The target is the plasmid stabilization protein ParE from Sphingomonas.

Target sequence: MARLRISRLAGGDLDEIRVVGEERFGPAATLRHLGSLGRAFDLLRDQPLAGQARPEYGEGIRSITRRPHRILYRLVHGEVEIVRVIHAARDARLDLTDDE

Starting nanobody, numbered sequentially along the chain: QVQLQESGGGTVQPGGSLKLSCSAAPELFRRIYAHGWFRQAPGQEREFVAGIKSLGDRTYYADSVKGRFTISRDNAMNAVYLQMNSVKAEDTAVYYCAAQTWSYDVDDPEDYDYWGQGTQVTVSS

Computed backbone of the complex, before any changes:
Amino acid sequence: MARLRISRLAGGDLDEIRVVGEERFGPAATLRHLGSLGRAFDLLRDQPLAGQARPEYGEGIRSITRRPHRILYRLVHGEVEIVRVIHAARDARLDLTDDE
Amino acid sequence: QVQLQESGGGTVQPGGSLKLSCSAAPELFRRIYAHGWFRQAPGQEREFVAGIKSLGDRTYYADSVKGRFTISRDNAMNAVYLQMNSVKAEDTAVYYCAAQTWSYDVDDPEDYDYWGQGTQVTVSS
């Protein structure tokens, strides 16, 4: 299985998902959704190519969806890097701001 | 600078309870994929005790501690806890907390990037 790491930006995304989710939906529902994201990370370790190629986000970027979020990741020397975890409704606007 | 710090170790009687804590710097804590507790008795290899994956607080236990120990995570305190109940003489060891930011295998110490200094737990009759 591949190694997996969470980038600094993706860590911030997950923290925001937790905070907003707890405010809007409560801690139990938020924990379940974060668990769904965590299981998607487990899948990517086992099947790094399971996600869809997303060259519009940058070279080597792939995605996998766990509604309402999309996980953006890439493979670096056979390891999985979680690059961002974004709300799926914001994909078009994120394309315009990904240049960081 | 210390990234992880254990507390709560000490002496406890067989059948008793003890709670260990592991605190992390806030910036590190939110990037931790999994926390682990490991222990090492004199003359033995370090062994996995319990682990928790940050997303969903999914818990994992060594067979020797299942039903007696509980790992939990507190985001507000940037901390992880190990509640040790029904302790036995064989639980005597130095307990280490550990954290990883790049892997989700919880039971392999080589997958952990950050380690605490250890805290002694002594179960004595």

Structures and outcomes alike come from computational prediction, with nothing measured in the lab.

## Candidate 1: R58Y

Arg58, in the binder's CDR2, rests against the target's Gly38 and forms a salt bridge with its Asp42. Probably, R58Y leaves the binder binding ParE about as tightly, so the starting design remains the reference, our running best.

The tyrosine meets target Gly35 and hydrogen-bonds to Arg39. These contacts may offset the lost salt bridge, though others also come and go in the binder's CDR1 and CDR3.

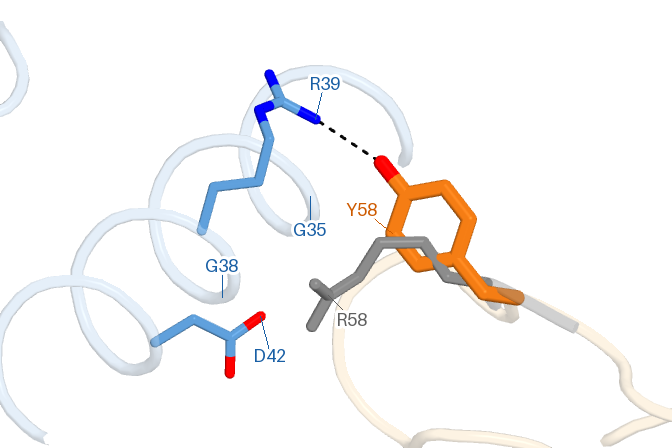
R58Y near target Gly35, Gly38, Arg39 and Asp42, with the old side chain gray, the new one orange and the target's residues blue. Throughout, dashed lines are the polar contacts of just the one model drawn; the description keeps to bonds found in a majority of the models.

## Candidate 2: Y33L

Tyr33, in CDR1, lies against the target's hydrophobic Leu4, Ile6 and Phe41. As a result of Y33L, predicted affinity is gained, and this candidate becomes the reference.

Leucine keeps only the Ile6 contact, so more contacts need not mean a better fit. A compact, nonpolar side chain may suit this patch better than a large ring with a hydroxyl to accommodate.

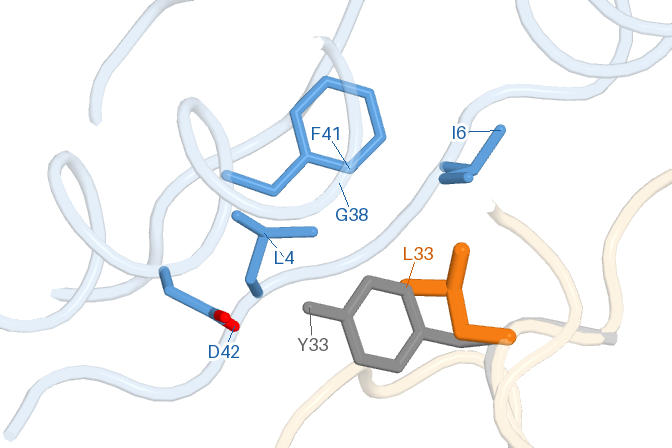
Y33L beside target Leu4, Ile6 and Phe41.

## Candidate 3: L55F

Leu55, in CDR2, nestles among Leu14, Leu34, Gly38 and Phe41 of the target's helices. The L55F variant shows a predicted loss of affinity and is set aside.

Phenylalanine touches the same residues, but the binder shifts. Its Trp102 leaves target Arg3 and its Tyr104 leaves Arg45, while new polar contacts form nearby. In this setting, the larger ring seems to fit only by disturbing CDR3.

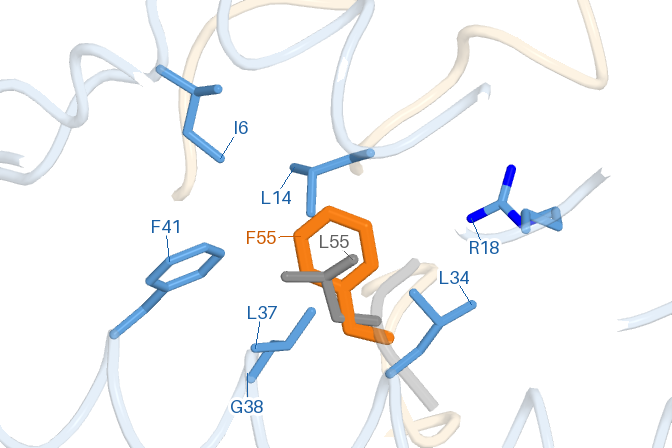
L55F among target Leu14, Leu34, Gly38 and Phe41.

## Candidate 4: L55Y/D105P

Binder Leu55 occupies that same hydrophobic site, while Asp105, in CDR3, only grazes target Arg45. L55Y/D105P is expected to lower affinity sharply, and the reference stands.

The model cannot place this binder with confidence, so there are no new contacts to interpret. A buried hydroxyl or a proline-constrained loop could be responsible; the pair does not tell us which.

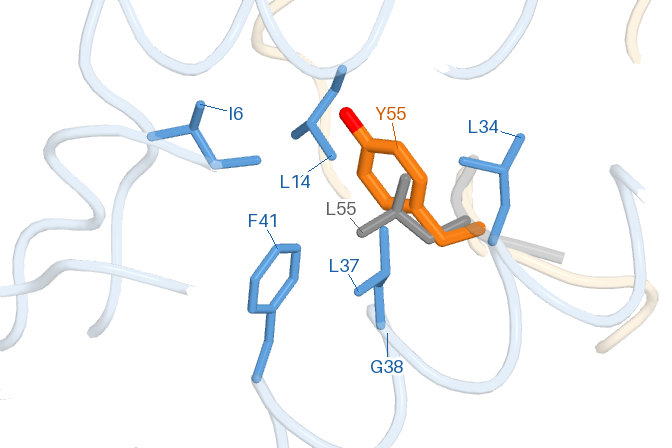
L55Y with target Leu14, Leu34, Gly38 and Phe41.

## Candidate 5: L55F/Y104G

Leu55 is again replaced, now along with CDR3's Tyr104, which in the reference leans on target Arg3, Leu4 and Arg45. In this model, L55F/Y104G appears to leave the binder far better at binding ParE. Both substitutions enter the reference.

Phe55 reaches target Ile6 as well as Leu14, Leu34 and Phe41, while Gly104 hardly meets Arg45. Binder Leu33 now touches target Leu4, and binder Ser103 hydrogen-bonds to that residue's backbone.

Compare candidate 3, which differs only in keeping Tyr104. With Phe55 present, glycine is much preferred, plausibly because removing the tyrosine lets both loops settle. We have no result for Y104G with Leu55.

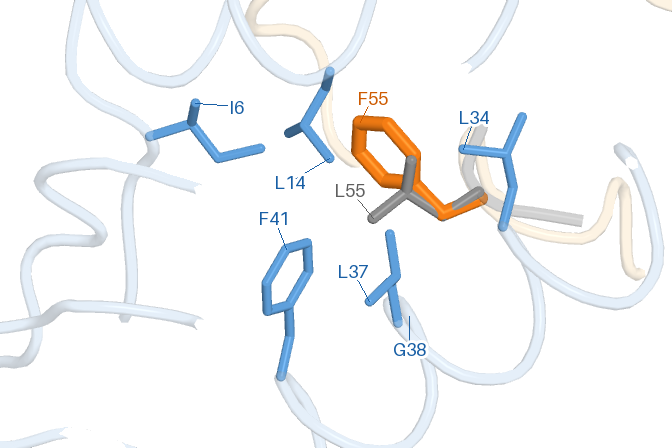
L55F among target Ile6, Leu14, Leu34 and Phe41.

## Candidate 6: W102M

Trp102, in CDR3, covers the target's Arg3, Leu4, Arg5 and Glu79. With W102M, the binder is expected to bind about as tightly, and the reference keeps tryptophan.

Methionine reaches all the same residues. This suggests that the position needs a long, largely nonpolar side chain, which does not have to be aromatic.

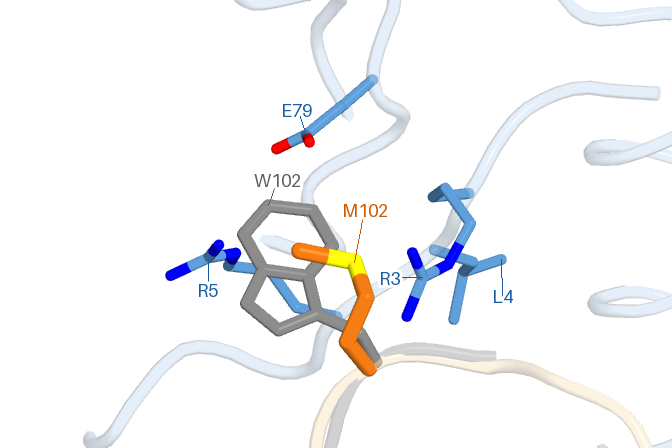
W102M against target Arg3, Leu4, Arg5 and Glu79.

## Candidate 7: D111Y

Asp111, later in CDR3, has no lasting contact with the target. D111Y probably leaves binding about as tight, and it is not adopted.

The tyrosine finds no consistent partner either. Away from the interface, even a large chemical change seems to matter little.

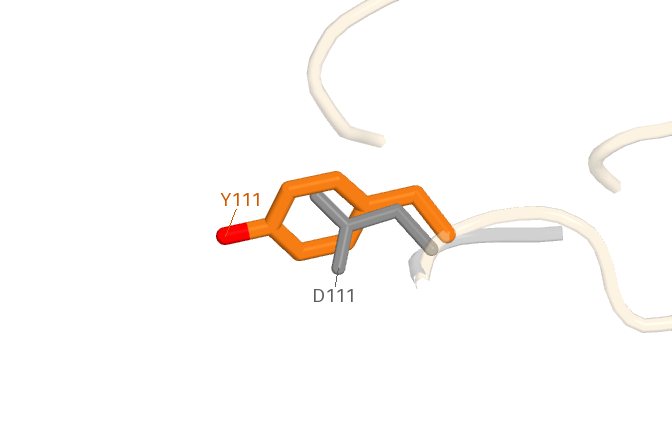
D111Y, with no target residue close enough to be drawn.

## Candidate 8: G56P

Gly56, in CDR2, just brushes the target's Leu31, Leu34 and Gly35. As a result of G56P, much of the predicted affinity is lost, so glycine stays.

The binder docks differently, with Pro56 against target Asp42. Proline adds bulk and restricts the backbone, and either could spoil the turn that presents binder Phe55.

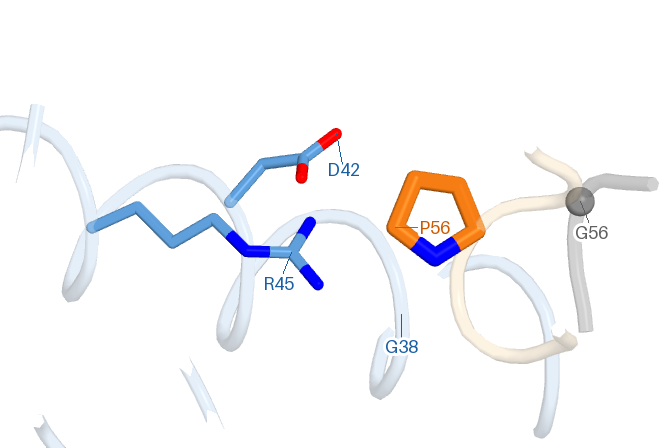
G56P near target Gly38, Asp42 and Arg45, with the old binder laid onto the new pose.

## Candidate 9: K53R

Lys53, in CDR2, forms a salt bridge with target Asp42. For the K53R variant, the prediction is a loss of affinity, and the reference is unchanged.

Arginine keeps the charge but loses the bridge, ending up near the target's positive Arg45. The likely cost is an attraction exchanged for a repulsion: even a conservative substitution can put a charge in the wrong place.

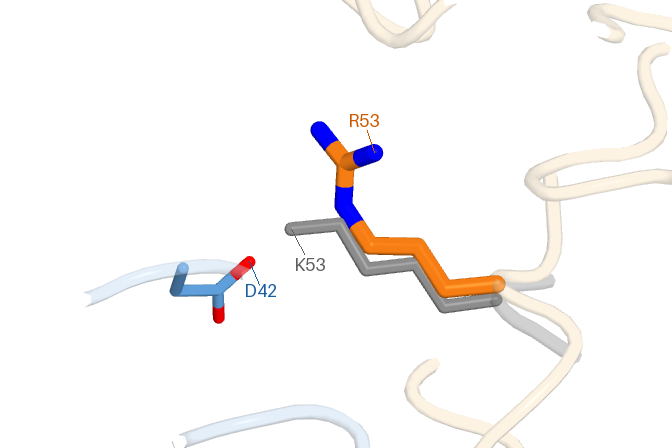
K53R beside target Asp42.

## Candidate 10: G56S

We return to binder Gly56 and its light contact with target Leu31, Leu34 and Gly35. G56S is expected to lower affinity and is not carried forward.

Serine skims Leu31 and Gly35, while the binder's neighboring Phe55 loses target Leu34. Even a small side chain may displace this turn from the helix.

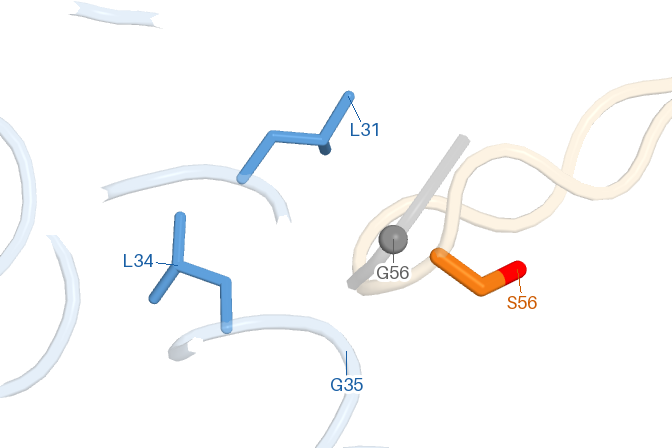
G56S near target Leu31, Leu34 and Gly35.

## Candidate 11: G104V

The binder's Gly104 makes only glancing contact with target Arg45. In this model, G104V appears to leave the binder far worse at binding, so Gly104 remains.

Valine gains little, merely grazing Arg3 and Arg45 of the target. Binder Ser103 loses its side-chain hydrogen bonds to the target's Leu4 backbone and Arg45, although its own backbone now bonds to Arg45. As with tyrosine, bulk at 104 seems to keep Ser103 from its preferred position.

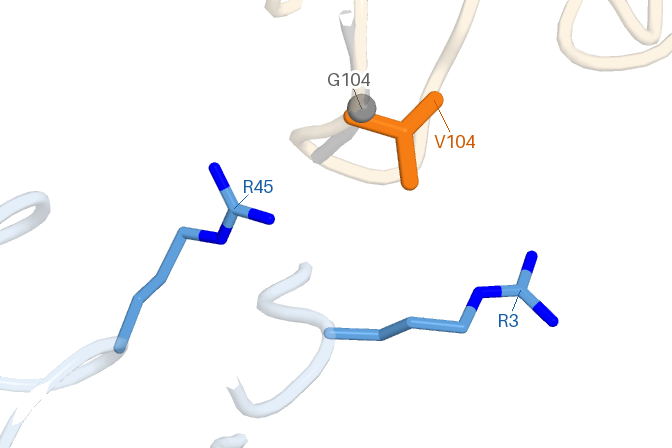
G104V near target Arg3 and Arg45.

## Candidate 12: L33Y

Binder Leu33 sits against target Leu4 and Ile6, and this substitution restores the original residue. With L33Y, the binder is expected to bind much less tightly, and leucine is retained.

Tyrosine hydrogen-bonds to target Asp42 but gives up Ile6. The binder also loses Arg30's salt bridge to Asp15, Phe55's contact with Leu34 and Trp102's with Leu4. The ring probably pries the surfaces apart, consistent with candidate 2.

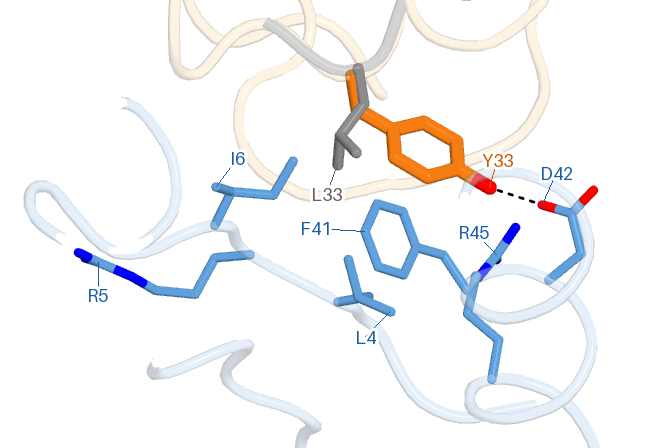
L33Y near target Leu4, Ile6 and Asp42.

## Candidate 13: R31S/W102I

Arg31, in CDR1, lies along target Ile6 and Ser7, while binder Trp102 spans Arg3, Leu4, Arg5 and Glu79. R31S/W102I probably leaves the binder binding less tightly, and neither substitution is kept.

Ser31 scarcely reaches Ile6, and Ile102 holds only Arg3. Both shorter side chains cover less of the target's strand region, a plausible cause, but we cannot divide the blame between them.

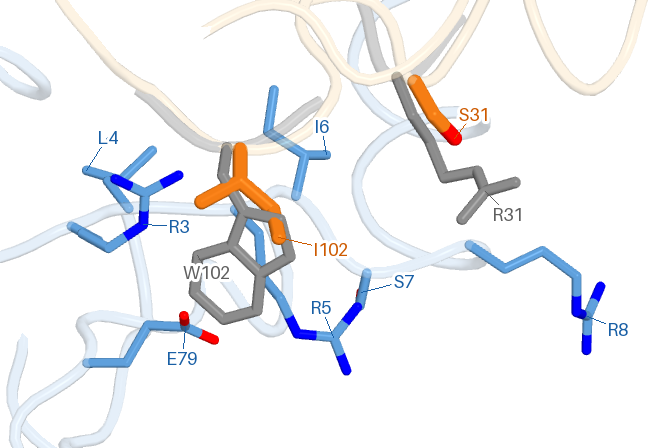
R31S/W102I along target Arg3, Leu4, Arg5, Ile6, Ser7 and Glu79.

## Candidate 14: R58K

Like Lys53, the binder's Arg58 makes a salt bridge with target Asp42. As a result of R58K, affinity is predicted to rise, giving a new reference.

Lysine has no stable target contact. Instead, the binder's Ser54 backbone hydrogen-bonds to target Arg18, and Phe55 rests against that arginine too, although framework Arg73 comes close to its like charge. Releasing the bridge may let CDR2 settle toward Arg18. Tyrosine also released it without a gain, albeit in an earlier background, so the explanation is tentative.

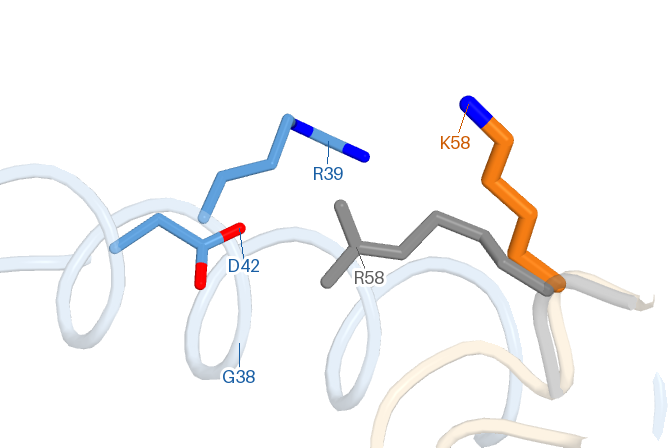
R58K near target Gly38, Arg39 and Asp42.

## Candidate 15: G56A

Binder Gly56 still sits lightly against target Leu31, Leu34 and Gly35. The G56A variant gives a predicted affinity loss and is dropped.

Alanine makes no lasting contact. Binder Ser54 and Phe55 both lose target Arg18, and Phe55 also loses Leu34. Together with proline and serine, this suggests that the turn depends on glycine's small size or backbone freedom.

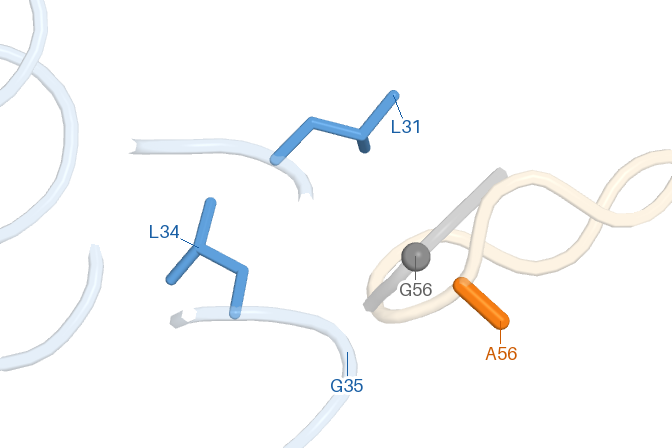
G56A near target Leu31, Leu34 and Gly35.

## Candidate 16: S54I

Ser54, in CDR2, hydrogen-bonds through its backbone to target Arg18. S54I is expected to lower affinity greatly, so serine stays.

Isoleucine finds no steady partner. Binder Phe55 leaves target Arg18 and meets Gly38, and binder Ser103 no longer nestles against Leu4. Although the lost hydrogen bond belongs to the backbone, a bulky, branched side chain could break it by reshaping the loop.

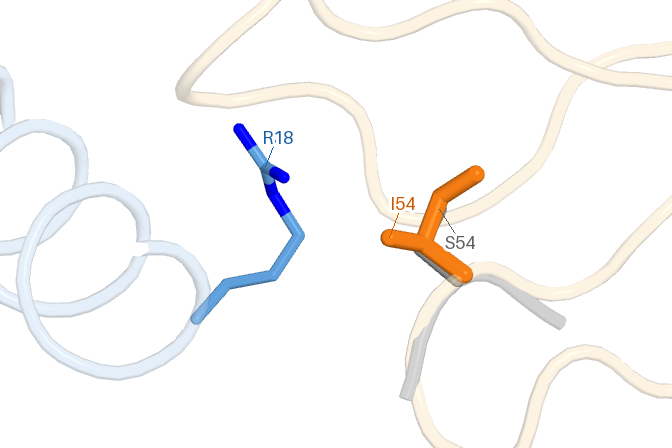
S54I beside target Arg18.

## The resulting design

The best design is candidate 14, carrying Y33L/L55F/R58K/Y104G. It is predicted to bind far better than the starting nanobody, with a confidently modelled interface.

Final sequence: QVQLQESGGGTVQPGGSLKLSCSAAPELFRRILAHGWFRQAPGQEREFVAGIKSFGDKTYYADSVKGRFTISRDNAMNAVYLQMNSVKAEDTAVYYCAAQTWSGDVDDPEDYDYWGQGTQVTVSS

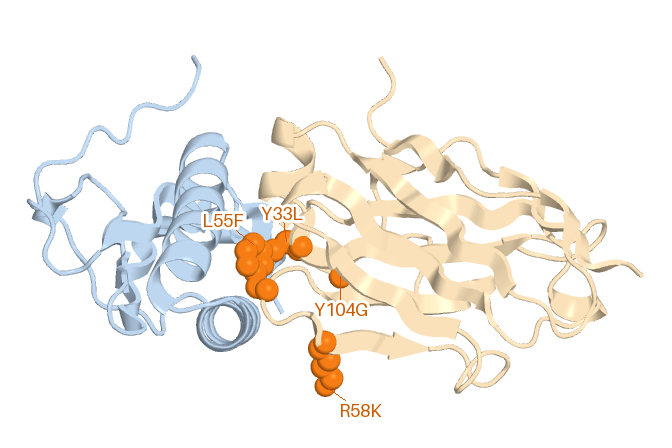
The whole final complex, with the target pale blue, the binder pale orange and the side chains that differ from the start as orange spheres.

## What ParE wants from a binder

The predictions favor a hydrophobic core, with a compact leucine at binder position 33 against target Leu4 and Ile6, and phenylalanine at 55 against Ile6, Leu14, Arg18, Leu34 and Phe41. Phenylalanine is favored only in company with Gly104. Along the target's strand, position 102 suits a long side chain such as tryptophan or methionine, and Ser103 supplies hydrogen bonds to Leu4 and Arg45.

Around this core, binder Lys53 pairs with target Asp42, Arg30 with Asp15, and the Ser54 backbone with Arg18, while Arg31 lies along Ile6 and Ser7. Lysine is preferred to arginine at 58, even without a contact of its own.

The predictions disfavor tyrosine at 33, arginine at 53, isoleucine at 54 and every replacement tried for Gly56 or Gly104. Above all, they favor keeping bulk away from the positions next to the main contacts, where small residues appear to let the loops lie close to the target.